Student: The target is a bacterial cysteine methyltransferase: MKTEHHSTLHQRIFDLVEAIPAGKVATYGQIGAIVGGCSGRIVGFALASLRYTEDRQVPWQRVINRQGKISLTGPDAALQRALLEDEGVRFDTEGVIDLAEFGWKT

The starting nanobody, numbered sequentially, is: QVQLQESGGGLVQAGGSLRLSCAASGTDSTKFLDGWYRQAPGKQREWVAGIMTNGRPNYADFVKGRFTISRDNAKNTVFLQMNSLKPEDTAVYYCNRRSINRRGFLGPWGKGTQVTVSS

The two are predicted to dock like this:
Amino acid sequence: MKTEHHSTLHQRIFDLVEAIPAGKVATYGQIGAIVGGCSGRIVGFALASLRYTEDRQVPWQRVINRQGKISLTGPDAALQRALLEDEGVRFDTEGVIDLAEFGWKT
Amino acid sequence: QVQLQESGGGLVQAGGSLRLSCAASGTDSTKFLDGWYRQAPGKQREWVAGIMTNGRPNYADFVKGRFTISRDNAKNTVFLQMNSLKPEDTAVYYCNRRSINRRGFLGPWGKGTQVTVSS
Repeated sequence: MKTEHHSTLHQRIFDLVEAIPAGKVATYGQIGAIVGGCSGRIVGFALASLRYTEDRQVPWQRVINRQGKISLTGPDAALQRALLEDEGVRFDTEGVIDLAEFGWKT
Repeated sequence: QVQLQESGGGLVQAGGSLRLSCAASGTDSTKFLDGWYRQAPGKQREWVAGIMTNGRPNYADFVKGRFTISRDNAKNTVFLQMNSLKPEDTAVYYCNRRSINRRGFLGPWGKGTQVTVSS
């Protein structure tokens, strides 16, 4: 039975994402590496599950792909960009965030 | 809690125009994206356009400049101006709000407003 293990892994992912300061971003791979034993894909799945979670406010918007871009599309991408801009994160004309400036340094 | 109500649909000839309205009752101060979606018979519901609290519009690729989304803050109403309508635009159109409190969470869907474009 792997149900409790998945719940524990998601919990560790959420705990780490909650530690990203406002105005900073981390990549899916960076989060996976720090949590250990999980890929950036698993991080993405965990964050996608937040749409079903009412009691936990994880700053999911602070996680982006390794190119410094939002990987979501359509209305979800527009929401993520607005949230990051409100935190002071800047995007260039190609929609790229400068990870040297905005990347989270653990 | 915010409730959204669609109106403005109808029957129109190809090449014509319609303006849809989405009236919100209730408000909150959090950031959100109001959006238009459409569903044709036998197809999945698809996103058409969205407008952020800061007024920035976004459009699905198939819109190709034919539709314009806007907001009247005084009336708490979002509009979709649809020009150059084609028969393939025939669908029930819905509005819905994504809030920042949960990733991409949408409230319940309303009844929508029927748009029918005849050739």

Tutor: All structures and binding outcomes here are computed predictions, and none has been measured.

Student: In the first round, how does the N54S variant compare with the starting design in affinity?

Tutor: It is predicted to match it closely, so the start remains the running best. The binder's Asn54, in CDR2, has no steady target contact, and serine only grazes the target's Asp86. That aspartate also trades one binder salt-bridge partner, Lys31, for another, Arg56, which may amount to an even exchange.

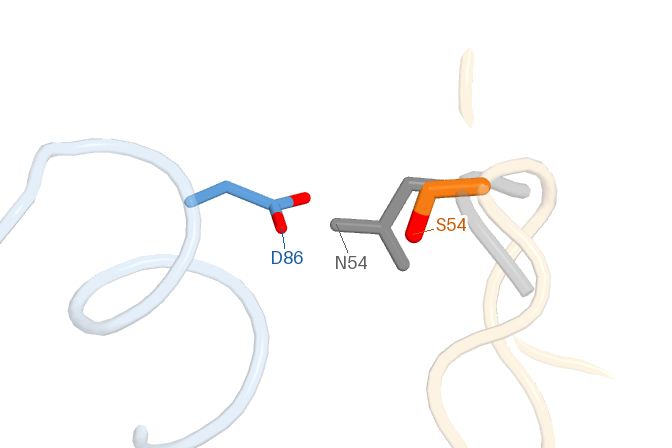
N54S near the target's Asp86, with the old side chain in gray, the new one in orange and target residues in blue. Each close-up shows one of several predicted models, with close polar atoms joined by dashes; the description keeps to bonds found in a majority of the models.

Student: What does R103W do to binding?

Tutor: It weakens predicted binding. Arg103, in the binder's CDR3, hydrogen-bonds to the backbone of the target's Leu47 and lies against Leu47, Ala48, Trp60 and Leu72. The tryptophan variant has no reliable pose, so I can only suggest that a bulky, rigid ring fits poorly where a slender chain lay.

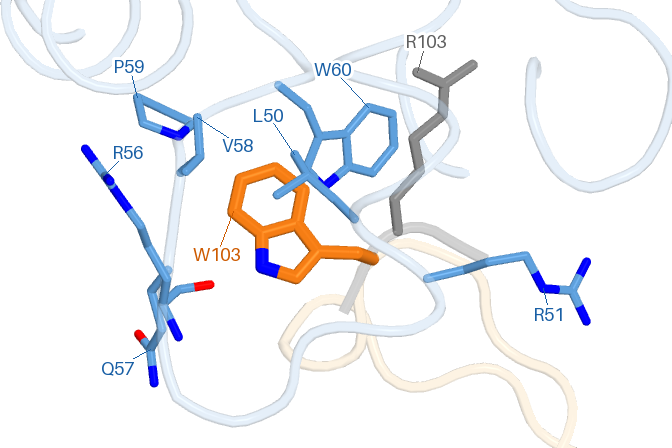
R103W laid onto the earlier pose, with target residues including Leu50, Arg51 and Trp60.

Student: Is the L33I variant a tighter or a looser binder than the running best?

Tutor: Looser, by prediction. The binder's Leu33, in CDR1, rests on the target's Pro75, while isoleucine meets Leu79 and Leu83 instead. The binder also loses Lys31's salt bridge to Asp86 and Arg103's hydrogen bond to Leu47. Branching closer to the backbone may shift how the surfaces meet.

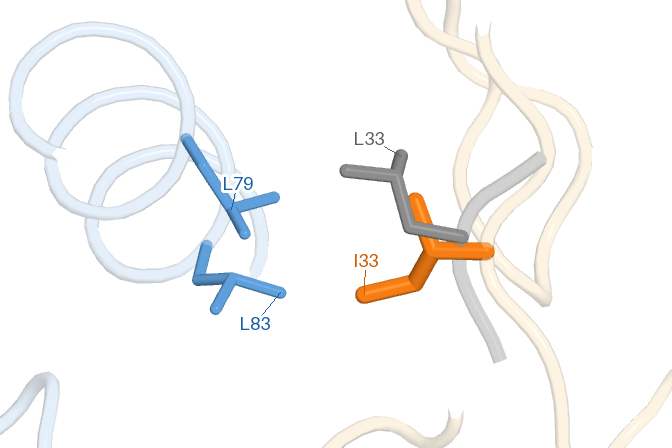
L33I with the target's Leu79 and Leu83.

Student: How does R56W alter the interaction?

Tutor: The modelled interaction is diminished. The binder's Arg56, in CDR2, sits near the target's Arg81, so removing a positive charge might seem helpful. But the tryptophan variant cannot be placed with confidence, and the contacts leave the loss unexplained.

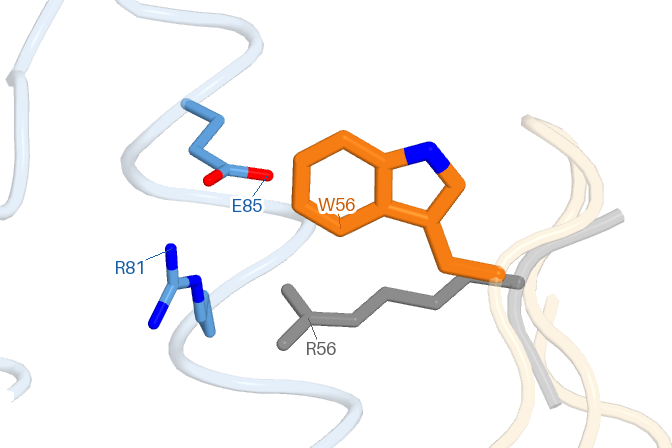
R56W with the target's Arg81 and Glu85.

Student: If the binder carried R103V, would binding get stronger?

Tutor: No, it is expected to weaken. Valine keeps the packing on the target's Trp60 but gives up Leu47, Ala48 and Leu72, and its side chain cannot hydrogen-bond. The binder's neighboring Arg102 also loses its bond to the backbone of the target's Arg51. Touching Trp60 alone seems insufficient.

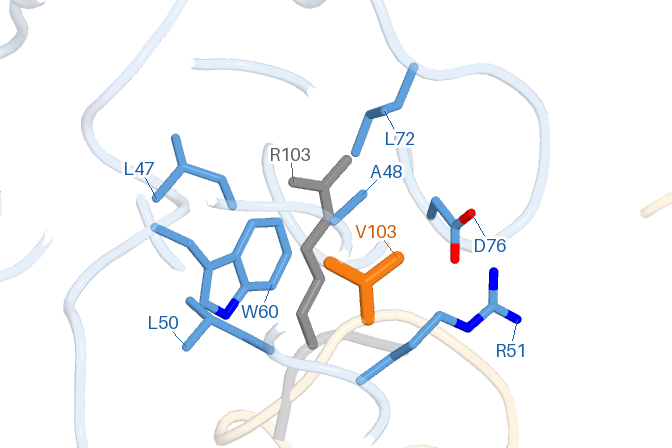
R103V with target residues including Leu47, Ala48, Trp60 and Leu72.

Student: Would G104A be a gain or a loss?

Tutor: A predicted loss. Gly104, in the binder's CDR3, brushes the target's Asp76 and Leu79, whereas alanine has no lasting contact. The binder's Arg102 loses its hydrogen bond to Arg51 and its packing on Glu54, and Arg56 replaces Lys31 as partner to the target's Asp86. The loop may need a backbone shape that glycine adopts more easily.

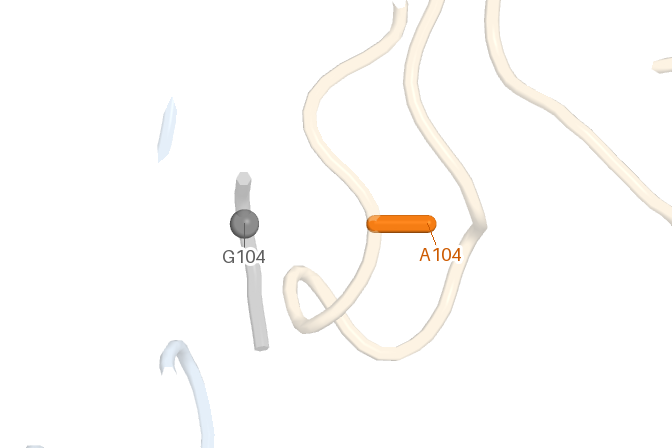
G104A, with no target residue close enough to be drawn.

Student: How does the L33F variant compare with the running best?

Tutor: It outperforms it in the predictions and becomes the new running best. Where leucine met the target's Pro75, phenylalanine lies against Ala78 and Leu79. In the binder's CDR3, Arg103 gives up its hydrogen bond to Leu47 but forms a backbone-to-backbone one with the target's Arg51, and the backbone of Gly104 bonds to Arg51 too. A flat ring plausibly covers this nonpolar helix surface better than leucine or isoleucine. The next round builds on L33F.

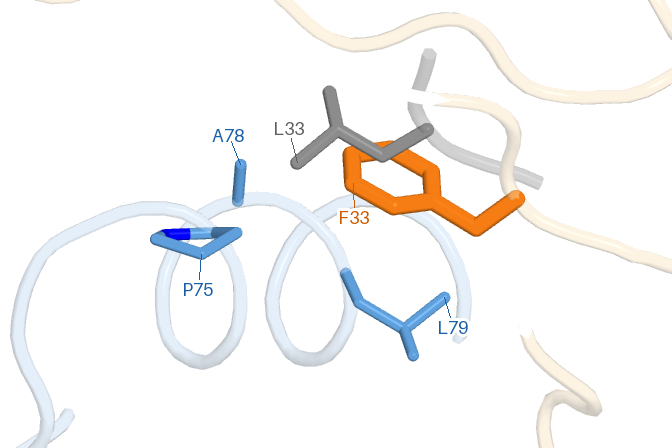
L33F with the target's Pro75, Ala78 and Leu79.

Student: What does I100M do to binding?

Tutor: It weakens binding in the model. At this CDR3 position, both isoleucine and methionine pack on the target's Leu83 and hydrogen-bond through their backbone to Trp60. Elsewhere, the binder's Arg98 gains packing on Pro75 and Arg103 regains its bond to Leu47, but Gly104 loses a backbone bond to Asp76. These mixed changes give no clear cause, though flexible methionine may brace the loop less well.

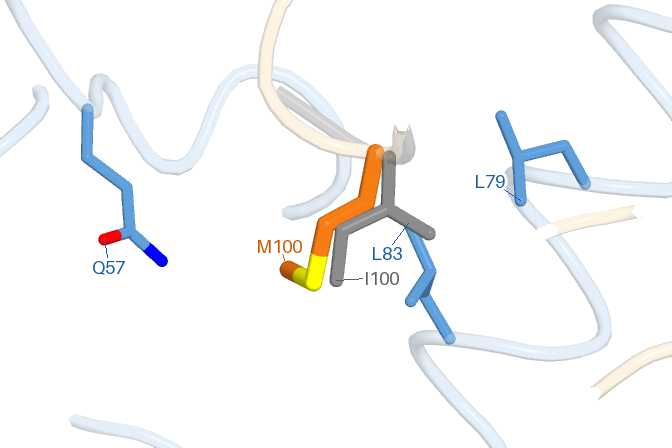
I100M with the target's Gln57, Leu79 and Leu83.

Student: Is the F105L variant tighter or looser?

Tutor: Looser, as computed. Phe105, in the binder's CDR3, only skims the target's Arg51, and leucine makes no steady contact. Yet the binder's Arg103 and Gly104 both lose their backbone bonds to Arg51, and Asn58 comes away from the target's Ala78. I infer that the ring helps hold the loop in shape.

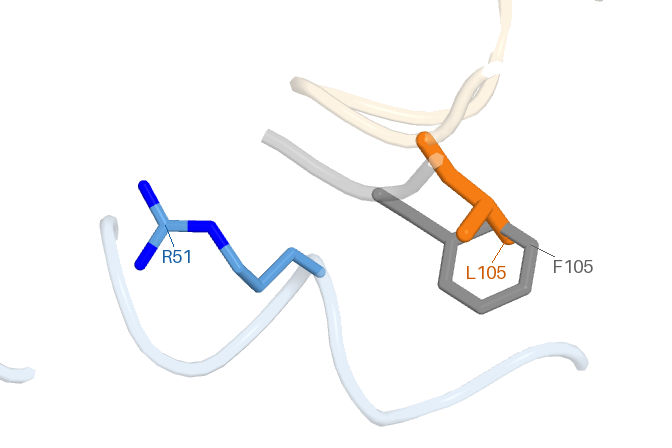
F105L with the target's Arg51.

Student: How does I100V alter the interaction?

Tutor: The predicted interaction is essentially unaltered, so the binder keeps Ile100. Valine preserves the backbone bond to the target's Trp60 and the packing on Leu83, and also meets Leu79. Unlike methionine, valine and isoleucine both branch at the beta carbon, so a compact, stiff side chain may be what suits this spot.

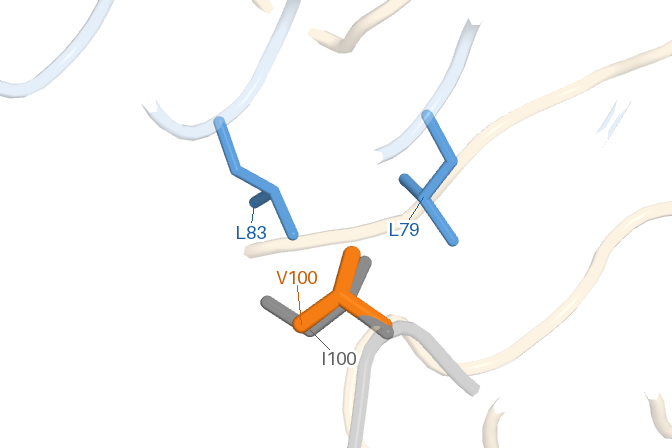
I100V with the target's Leu79 and Leu83.

Student: Would F32Y make binding stronger?

Tutor: No, it is expected to stay about the same, and the mutation is not kept. Neither ring at this CDR1 position contacts the target steadily, so the added hydroxyl has no evident partner there. The binder's Gly104 loses its bond to the target's Arg51, apparently at little cost.

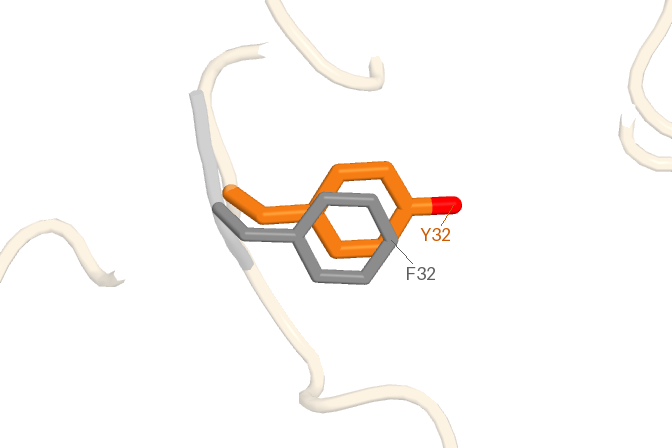
F32Y, with no target residue near enough to be shown.

Student: Would F105W be a gain or a loss?

Tutor: Neither, by prediction, so the binder keeps Phe105. Tryptophan makes the same glancing contact with the target's Arg51, and nothing else changes notably. Taken with the leucine result, this suggests that an aromatic ring is useful here but a larger one adds nothing.

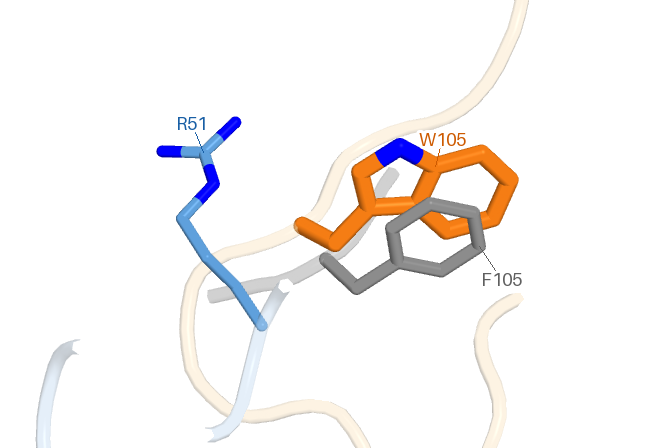
F105W with the target's Arg51.

Student: How does the R102P variant compare with the running best?

Tutor: Its predicted affinity falls short. Arg102, in the binder's CDR3, hydrogen-bonds to the backbone of the target's Arg51, packs on Thr53 and Glu54, and forms a salt bridge with Glu54. Proline makes only light contacts in that area. The binder's Phe105 gains packing on Tyr52, but Arg103 loses Leu47, Ala48 and its backbone bond with Arg51. Proline probably removes the arginine's contacts without supplying a substitute.

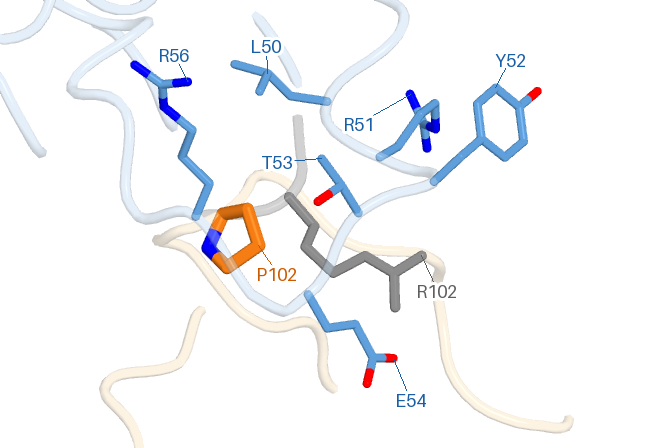
R102P with target residues including Arg51, Thr53 and Glu54.

Student: What does R102Y do to binding?

Tutor: It strengthens predicted binding by a large margin, making L33F/R102Y the running best. Tyrosine gives up the arginine's hydrogen bond and its salt bridge with the target's Glu54, and packs on Leu50 and Arg51 instead. The binder's Arg103 gains a hydrogen bond to Tyr28 while losing Ala48 and its backbone bond with Arg51, and Asn101 leaves the target's Gln57.

An exposed salt bridge often contributes little because water competes for both charges. A broad ring covering a leucine and the nonpolar stem of an arginine may be worth more, and proline offers no such surface.

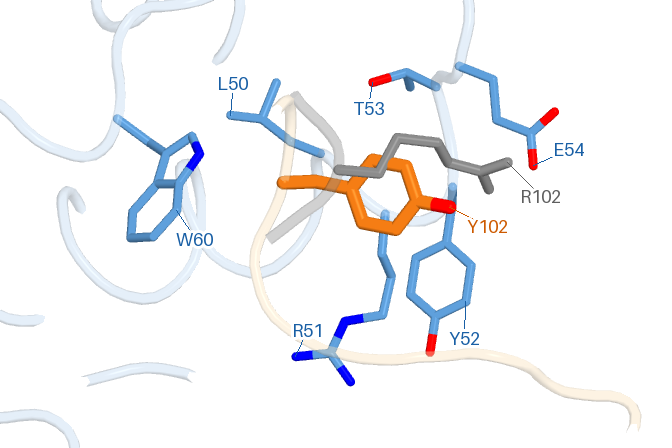
R102Y with target residues including Leu50, Arg51 and Glu54.

Student: Relative to that running best, is the R103P variant tighter or looser?

Tutor: Neither; its predicted affinity is about the same, so Arg103 stays. The arginine now hydrogen-bonds to the target's Tyr28 and packs on Trp60 and Leu72. Proline keeps only Trp60 of these, but its backbone bonds to Arg51, and the binder's Arg98 gains packing on Pro75. With Tyr102 beside it, this position evidently can do without a charge, perhaps because proline fixes a suitable bend.

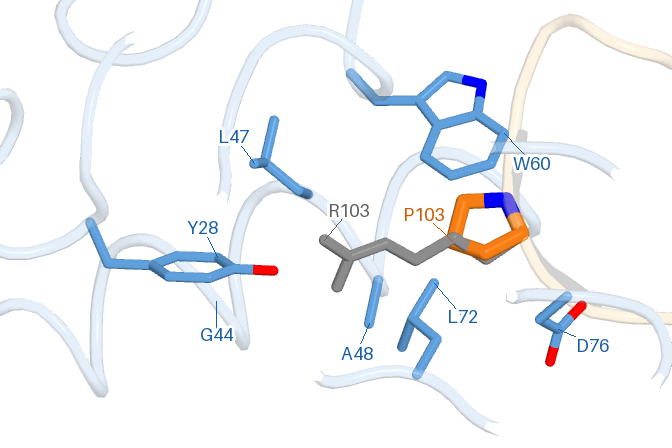
R103P with target residues including Tyr28, Trp60 and Leu72.

Student: How does R98Y alter the interaction?

Tutor: The computed interaction is greatly diminished. Arg98, in the binder's CDR3, forms a salt bridge with the target's Asp76, which neutral tyrosine cannot do. No trustworthy pose emerges for the variant, so the cause is uncertain, but this charge pair may be an anchor in a way that the one with Glu54 is not.

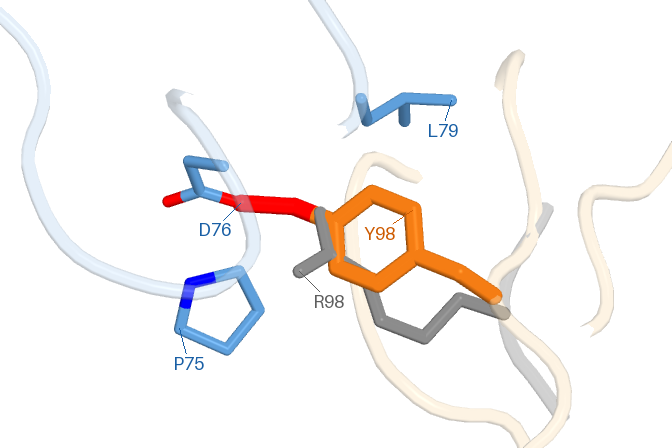
R98Y with the target's Pro75, Asp76 and Leu79.

Student: If the binder carried R103K, would binding get stronger?

Tutor: No, it is predicted to become far weaker. Lysine loses the bond to the target's Tyr28 and the packing on Trp60 and Leu72, making only faint contact with Arg51, Leu72 and Asp76. The binder's Tyr102 gains Leu47 and Trp60, but Gly104 loses its bond to Asp76. Charge alone is apparently not enough: the two residues that fare best here, arginine and proline, both pair Trp60 packing with a hydrogen bond.

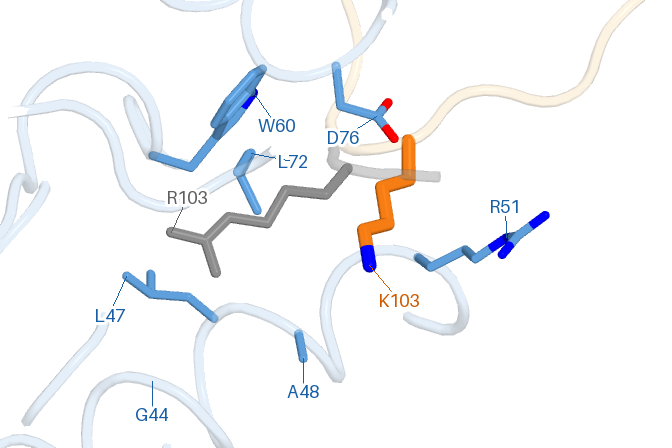
R103K with target residues including Arg51, Trp60, Leu72 and Asp76.

Student: Which design is best overall?

Tutor: L33F/R102Y, which has a confidently modelled interface and is predicted to bind far better than the start. Its sequence is: QVQLQESGGGLVQAGGSLRLSCAASGTDSTKFFDGWYRQAPGKQREWVAGIMTNGRPNYADFVKGRFTISRDNAKNTVFLQMNSLKPEDTAVYYCNRRSINYRGFLGPWGKGTQVTVSS

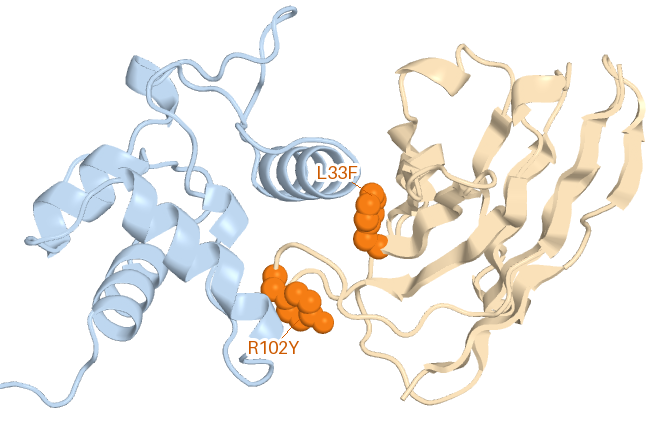
The final complex, with the target in pale blue, the binder in pale orange and the side chains changed by L33F/R102Y as orange spheres.

Student: What does this target want from a binder?

Tutor: The predictions favor nonpolar cover over the target's stretch from Gly74 to Leu83. In the final model, the binder's Phe33 lies on Pro75 and Leu79, joined on that surface by Tyr37, Trp47, Met52, Asn58 and Ile100. They also favor an aromatic ring at binder position 102, against the target's Leu50 and Arg51, with the binder's Leu106 nearby on Arg51 and Tyr52.

For polar contacts, they favor keeping the binder's Arg98 opposite Asp76 and its Arg56, which ends up paired with the target's Glu85 and Asp86. Within CDR3, they prefer isoleucine or valine at 100, arginine or proline against the target's Trp60 at 103, glycine at 104, and an aromatic ring at 105.

They disfavor isoleucine at 33, methionine at 100, proline at 102, alanine at 104 and leucine at 105. They also weigh against large rings at 56, 98 or 103, and valine or lysine at 103, where even keeping the charge does not preserve the modelled fit.